User: The target is Rof, a transcriptional antiterminator from Gammaproteobacteria.

Target sequence: MTDRPDNDDYRPISCERYAELELHIMHARRLRVAWRTPQGQHIDTLIPEDLHTRDGAEYLVARNRLGEAFIIRLDQLQRFRPL

Starting binder: DLDLSDSEKIDEFLLAFLAALQMIIRENPGKSPDEVIRLIAEEIAKFEAEFSKRVGGKDTAAFRSFRKDALELIALALRRFERANR

Co-folded model of the target and the binder:
Amino acid sequence: MTDRPDNDDYRPISCERYAELELHIMHARRLRVAWRTPQGQHIDTLIPEDLHTRDGAEYLVARNRLGEAFIIRLDQLQRFRPL
Amino acid sequence: DLDLSDSEKIDEFLLAFLAALQMIIRENPGKSPDEVIRLIAEEIAKFEAEFSKRVGGKDTAAFRSFRKDALELIALALRRFERANR
Repeated sequence: MTDRPDNDDYRPISCERYAELELHIMHARRLRVAWRTPQGQHIDTLIPEDLHTRDGAEYLVARNRLGEAFIIRLDQLQRFRPL
Repeated sequence: DLDLSDSEKIDEFLLAFLAALQMIIRENPGKSPDEVIRLIAEEIAKFEAEFSKRVGGKDTAAFRSFRKDALELIALALRRFERANR
């Protein structure tokens, strides 16, 4: 249980939450997203664009209405809901 | 909740389908692409059969909409699988 891969304390989100993100990407559904990084708590309204797997972790690629891109590791998502 | 709209019915099945596809991908990391594609095809057939029963056949607008969306989602999942296995 405690022998996770190094530098990837990433814990995959449930397949159901992953599926929710995939469906929102397909529909270009605007989301209210809250996530937390070492720099602090973040909230924004984002249009999700893709999911990437890299170095043993999964990321949401999304964009706010100003066109700024965000790449959020999926286990740092706290809440997302469609608008 | 007893009677979902066509859109809500389609989204419900698409969510269950996508979760099953992700499960196949996550639980078969050492399998060949051909083997994973076969597992996905079997899963498609199951979900299409179940959805067809719920909406009254494969010639309904709801079934055709589901099938179109599912094919797009399958294509996305396969591309993600290939990227993860490079």

Expert: Every structure and binding effect here is computed, and none is measured.

User: In the first trial, the binder changes leucine 14 to phenylalanine and arginine 80 to glutamine. Tighter, looser, or the same predicted binding?

Expert: Much looser, with no reliable pose. In the starting design, Leu14 rests against Rof's Leu23, while Arg80 forms salt bridges with Rof's Glu22 and Asp50. Glutamine lacks that charge and phenylalanine adds bulk, so either could be responsible.

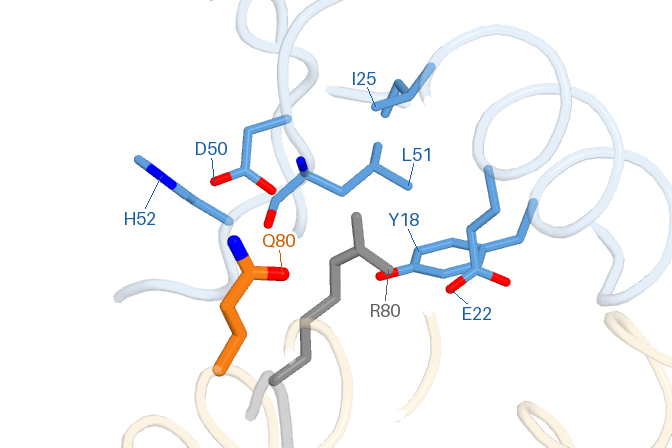
Arginine 80 to glutamine, overlaid on the earlier pose near Rof's Glu22, Asp50 and Leu51, with the old side chain gray, the new one orange and target residues blue. Throughout, dashed lines are the polar contacts of just the one model drawn; the text counts only contacts that most of the models share.

User: Does glutamine 22 to valine weaken the predicted interaction?

Expert: Yes, it weakens it. Gln22, in the binder's first helix, touches Rof's Cys15 and Tyr18 and hydrogen-bonds to its Glu58. Valine's short, nonpolar side chain cannot make that bond, which may be why the variant has no dependable placement.

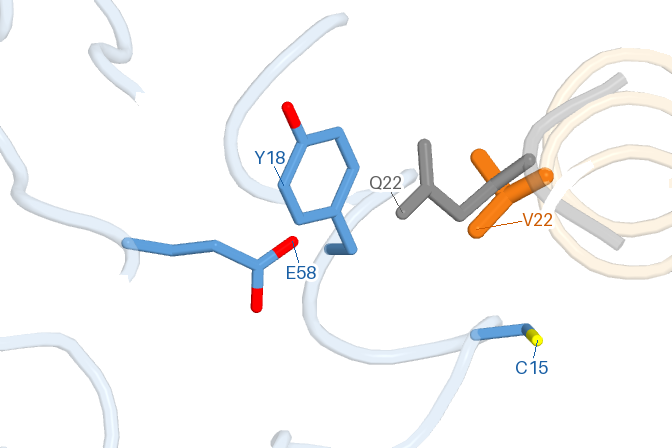
Glutamine 22 to valine, beside Rof's Cys15, Tyr18 and Glu58.

User: Is leucine 18 to phenylalanine, with arginine 26 to tyrosine, harmful or helpful?

Expert: Very harmful, the prediction says, and the pose becomes uncertain. The binder's Leu18 sits against Rof's Ala19, where a ring might crowd. Its Arg26 hydrogen-bonds to the backbone of Rof's Ile13 and pairs with Glu58, a salt bridge tyrosine cannot form. The two effects cannot be separated.

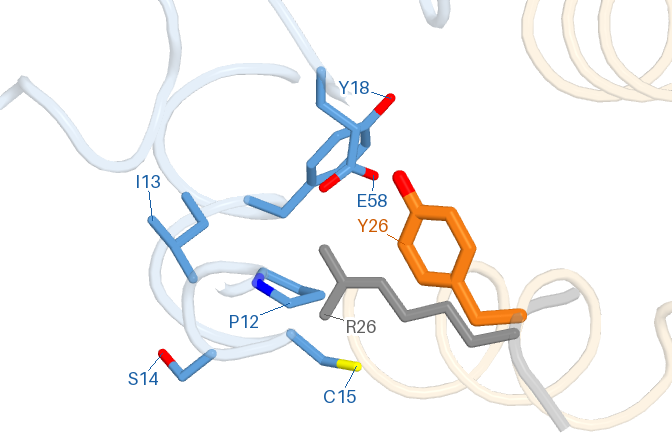
Arginine 26 to tyrosine, overlaid on the earlier pose near Rof's Ile13, Cys15 and Glu58.

User: Would ordering glutamine 22 to methionine give me a better binder?

Expert: No, a worse one is expected, again without a trustworthy pose. Methionine has roughly glutamine's reach but cannot donate a hydrogen bond to Rof's Glu58. Taken with valine, this suggests that the polar tip matters and length alone is insufficient.

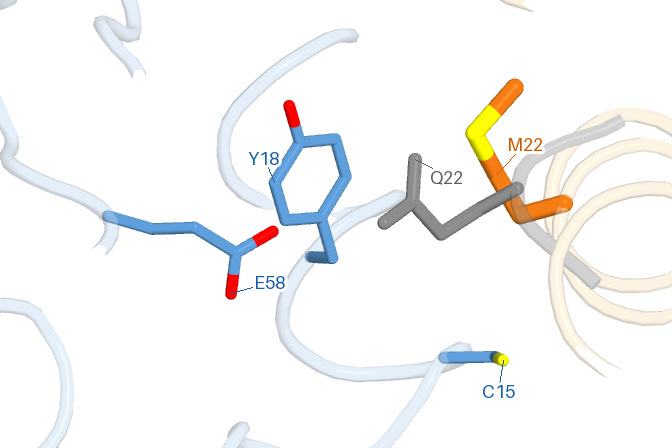
Glutamine 22 to methionine, beside Rof's Cys15, Tyr18 and Glu58.

User: Does glutamine 22 to valine, together with glycine 57 to lysine, gain affinity?

Expert: No, predicted affinity falls sharply, and the binder finds no settled position. Valine again removes the donor for Rof's Glu58. The binder's Gly57 lies in a loop with no regular target contact, so contacts don't explain why the pair fares worse than valine alone.

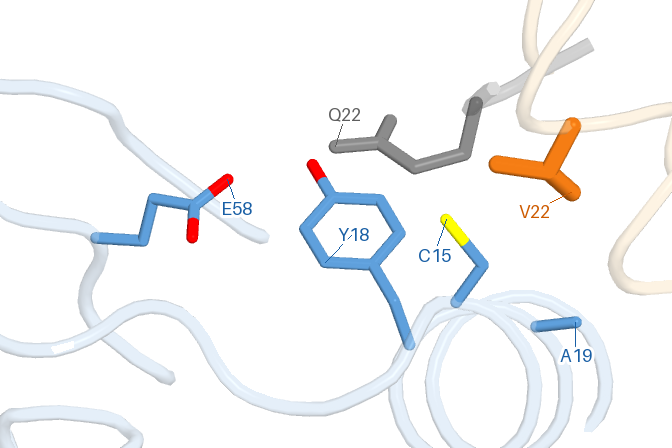
Glutamine 22 to valine, near Rof's Cys15, Tyr18, Ala19 and Glu58.

User: What is the verdict on arginine 83 to tryptophan: tighter, looser, or the same?

Expert: Far looser in the model, with no convincing pose. Arg83, in the binder's third helix, forms a salt bridge with Rof's Asp50. A bulky, neutral ring probably suits that acidic spot poorly.

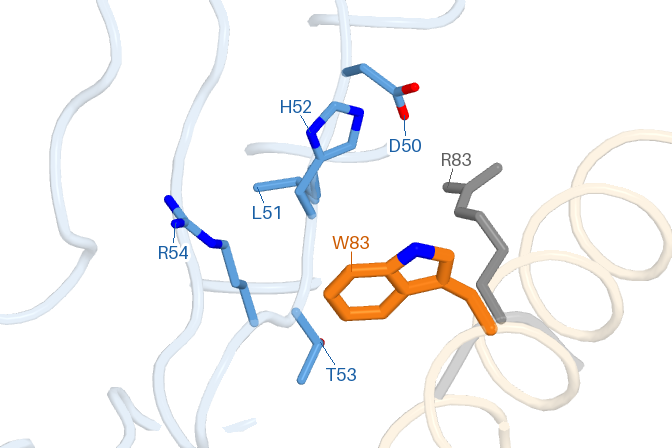
Arginine 83 to tryptophan, overlaid on the earlier pose near Rof's Asp50, Leu51 and His52.

User: Does arginine 80 to valine, plus arginine 83 to asparagine, weaken the interaction?

Expert: Yes, it is predicted to weaken greatly, leaving the placement unresolved. Both binder arginines pair with Rof's Asp50, and Arg80 also reaches Glu22. The short, neutral replacements plausibly leave this acidic patch without a partner, though neither can be blamed individually.

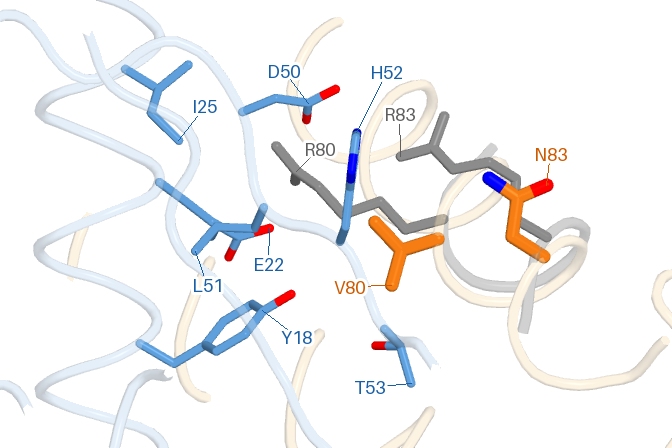
Arginine 80 to valine and arginine 83 to asparagine, overlaid on the earlier pose near Rof's Glu22, Asp50 and Leu51.

User: Is methionine 23 to glutamine, with proline 33 to valine, harmful or helpful?

Expert: Very helpful by prediction, and this design becomes the incumbent. The binder's Gln23 touches Rof's Cys15 just as methionine does, and its position 33, in the second helix, has no lasting target contact before or after. Elsewhere, its Arg83 gains a hydrogen bond to the backbone of Rof's Leu51. These contacts hardly explain so large a gain, and neither substitution can take the credit alone.

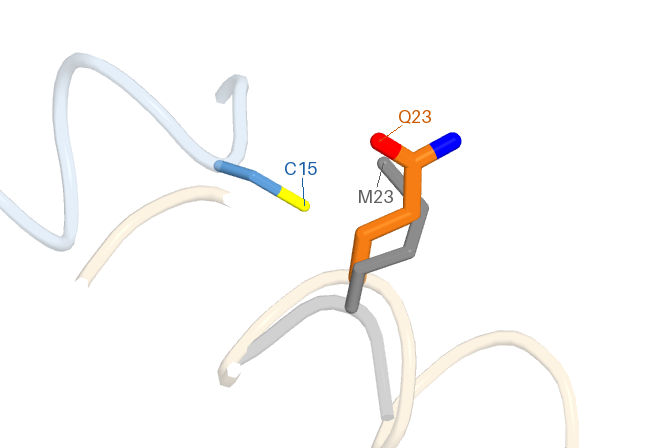
Methionine 23 to glutamine, beside Rof's Cys15.

User: Would ordering alanine 84 to glutamine improve on the incumbent?

Expert: No, it is predicted to be a worse binder. The binder's Ala84 lies against Rof's Thr53, and glutamine keeps that contact while adding a hydrogen bond to it. The contacts don't account for the decline, a reminder that an extra hydrogen bond need not help.

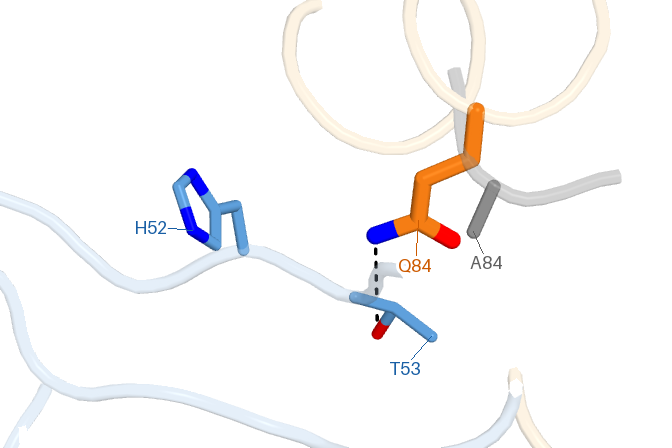
Alanine 84 to glutamine, beside Rof's His52 and Thr53.

User: Does leucine 14 to serine, with arginine 26 to histidine, gain affinity?

Expert: No, computed affinity drops steeply, and no reliable pose emerges. Serine offers little nonpolar surface to Rof's Leu23. Histidine, shorter than arginine and mostly neutral, is unlikely to hold both Rof's Ile13 backbone and Glu58. Either loss could contribute.

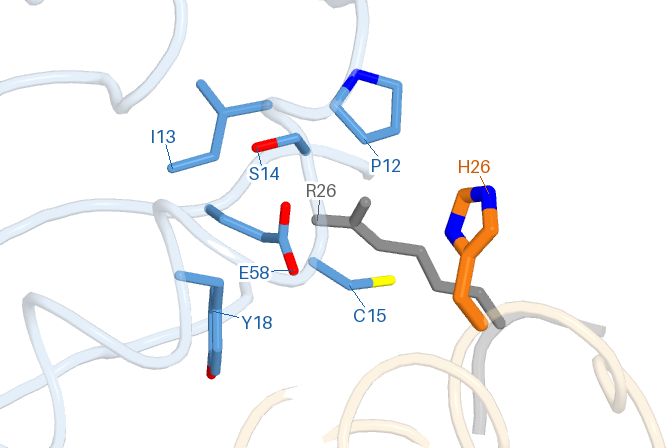
Arginine 26 to histidine, overlaid on the earlier pose near Rof's Ile13, Cys15 and Glu58.

User: Give a verdict on leucine 18 to isoleucine: tighter, looser, or the same?

Expert: Much tighter in the prediction, so it joins Gln23 and Val33 in the new incumbent. In the previous incumbent, Leu18 touches Rof's Ala19 and Glu22; isoleucine keeps both and also reaches Leu23. The binder's Asp11, Leu15 and Leu73 gain packing against Rof's His27, Leu23 and Glu22, respectively, although its Arg83 loses the bond to Leu51. Branching closer to the backbone seems to seat the binder more snugly on Rof's helix.

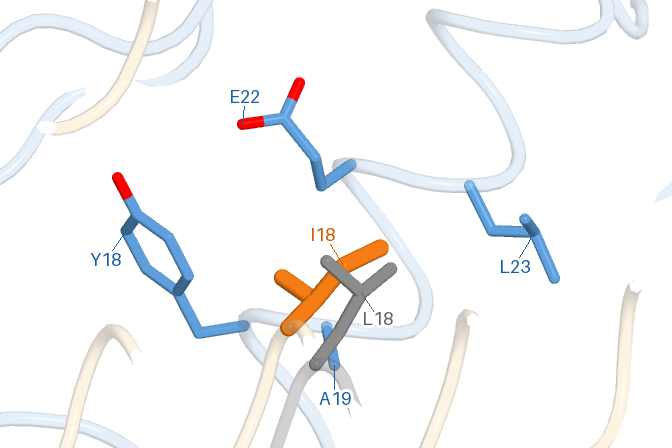
Leucine 18 to isoleucine, beside Rof's Ala19, Glu22 and Leu23.

User: Does glycine 57 to serine, with arginine 86 to glutamine, weaken the interaction?

Expert: No, the modelled interaction is essentially unaffected, and the incumbent stays. Both positions lie outside the binder's helices, and neither engages Rof consistently before or after, which fits the neutral result.

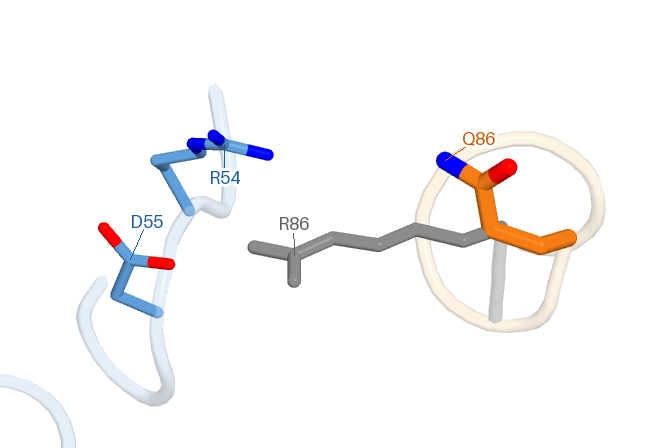
Arginine 86 to glutamine, near Rof's Arg54 and Asp55.

User: Is glycine 30 to lysine, with phenylalanine 66 to leucine, harmful or helpful?

Expert: Harmful, as computed. Neither position holds a contact with Rof in either design, yet the binder's Asp11 loses its packing against Rof's His27. Changing a loop glycine or a third-helix phenylalanine might shift the binder's own fold, but the contacts cannot establish that.

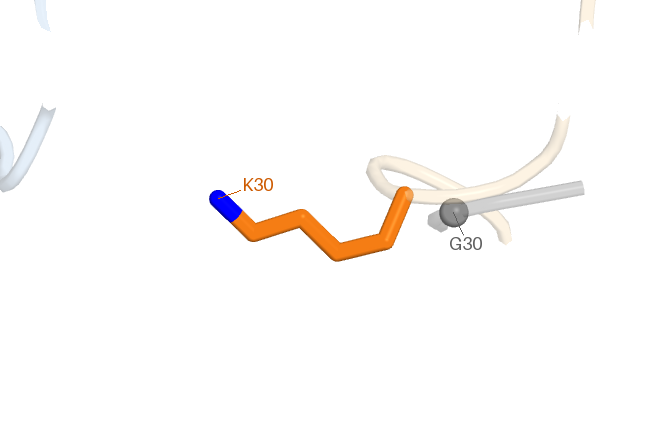
Glycine 30 to lysine, with no target residue close enough to draw.

User: Would ordering aspartate 11 to tyrosine, with arginine 26 to glutamate, give me a better binder?

Expert: No, a far worse one is predicted, with its pose in doubt. The incumbent's Asp11 hydrogen-bonds to Rof's His27 and forms a salt bridge with its Arg29. Tyrosine removes that charge, while the binder's Glu26 would put a negative charge beside Rof's Glu58. Both are plausible causes.

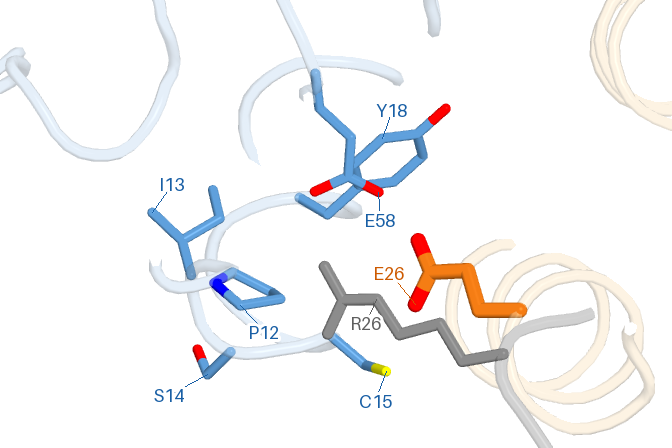
Arginine 26 to glutamate, overlaid on the earlier pose near Rof's Ile13, Cys15 and Glu58.

User: On the present incumbent, is glutamine 22 to valine a gain-of-affinity substitution?

Expert: No, it greatly reduces predicted affinity, and the placement is again unreliable. The incumbent's Gln22 still touches Rof's Cys15 and Tyr18 and bonds to Glu58. Improved packing elsewhere apparently cannot make up for losing it.

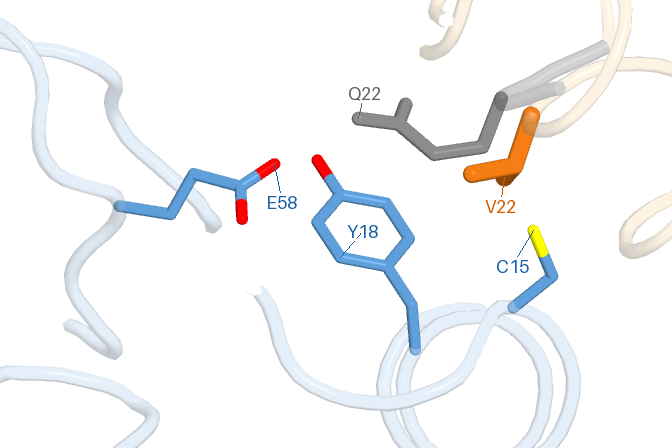
Glutamine 22 to valine, shown with Rof's Cys15, Tyr18 and Glu58.

User: Tighter, looser, or the same for glutamate 42 to alanine?

Expert: About the same in the model, so the incumbent stands. Position 42, in the binder's second helix, makes no sustained contact with Rof as either residue, so there is probably little to lose.

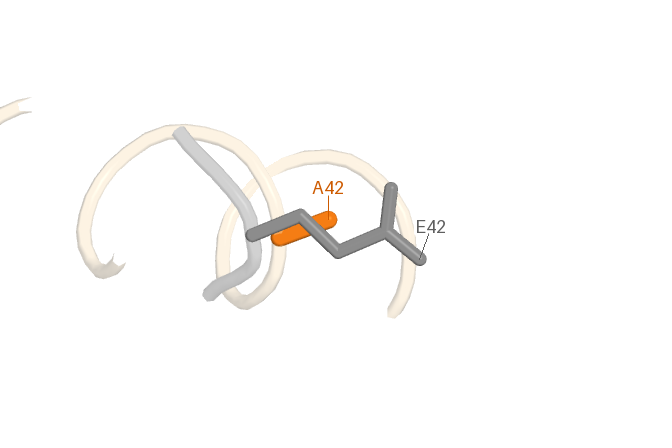
Glutamate 42 to alanine, with no target residue near enough to show.

User: Which design is best overall, and what does Rof want from a binder?

Expert: The best carries leucine 18 to isoleucine, methionine 23 to glutamine and proline 33 to valine. It is predicted to bind far better than the start, with a confidently modelled interface.

Final binder: DLDLSDSEKIDEFLLAFIAALQQIIRENPGKSVDEVIRLIAEEIAKFEAEFSKRVGGKDTAAFRSFRKDALELIALALRRFERANR

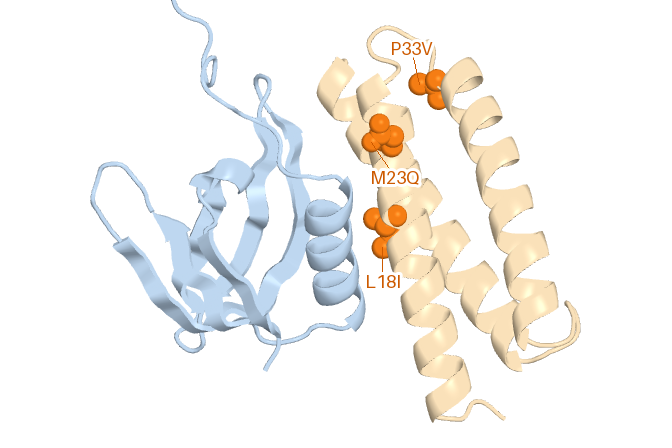
The whole final complex, with Rof pale blue, the binder pale orange and the side chains that differ from the start as orange spheres.

The predictions favor a nonpolar center flanked by matched polar groups. The binder's Leu14, Leu15 and Ile18 cover Rof's helix around Ala19 and Leu23, with isoleucine preferred to leucine at 18. Its Ala19 meets Rof's Cys15, and its Asp69 and Leu73 meet Met26.

Around that center, the favored binder has a hydrogen-bonding glutamine at 22 and arginine at 26 for Rof's Glu58, arginine at 80 for Rof's Glu22 and Asp50, and aspartate at 11 for Rof's His27 and Arg29. The case for positions 11, 14, 26 and 80 rests on contacts and paired substitutions only. Gln23 and Val33 are favored as a pair.

The predictions argue against valine or methionine at binder position 22, glutamine in place of the small Ala84, Lys30 combined with Leu66, and stripping positive charge from beside Rof's acidic residues. They also disfavor tryptophan at 83, judging from the starting design, although Arg83 is not among the final design's steady contacts.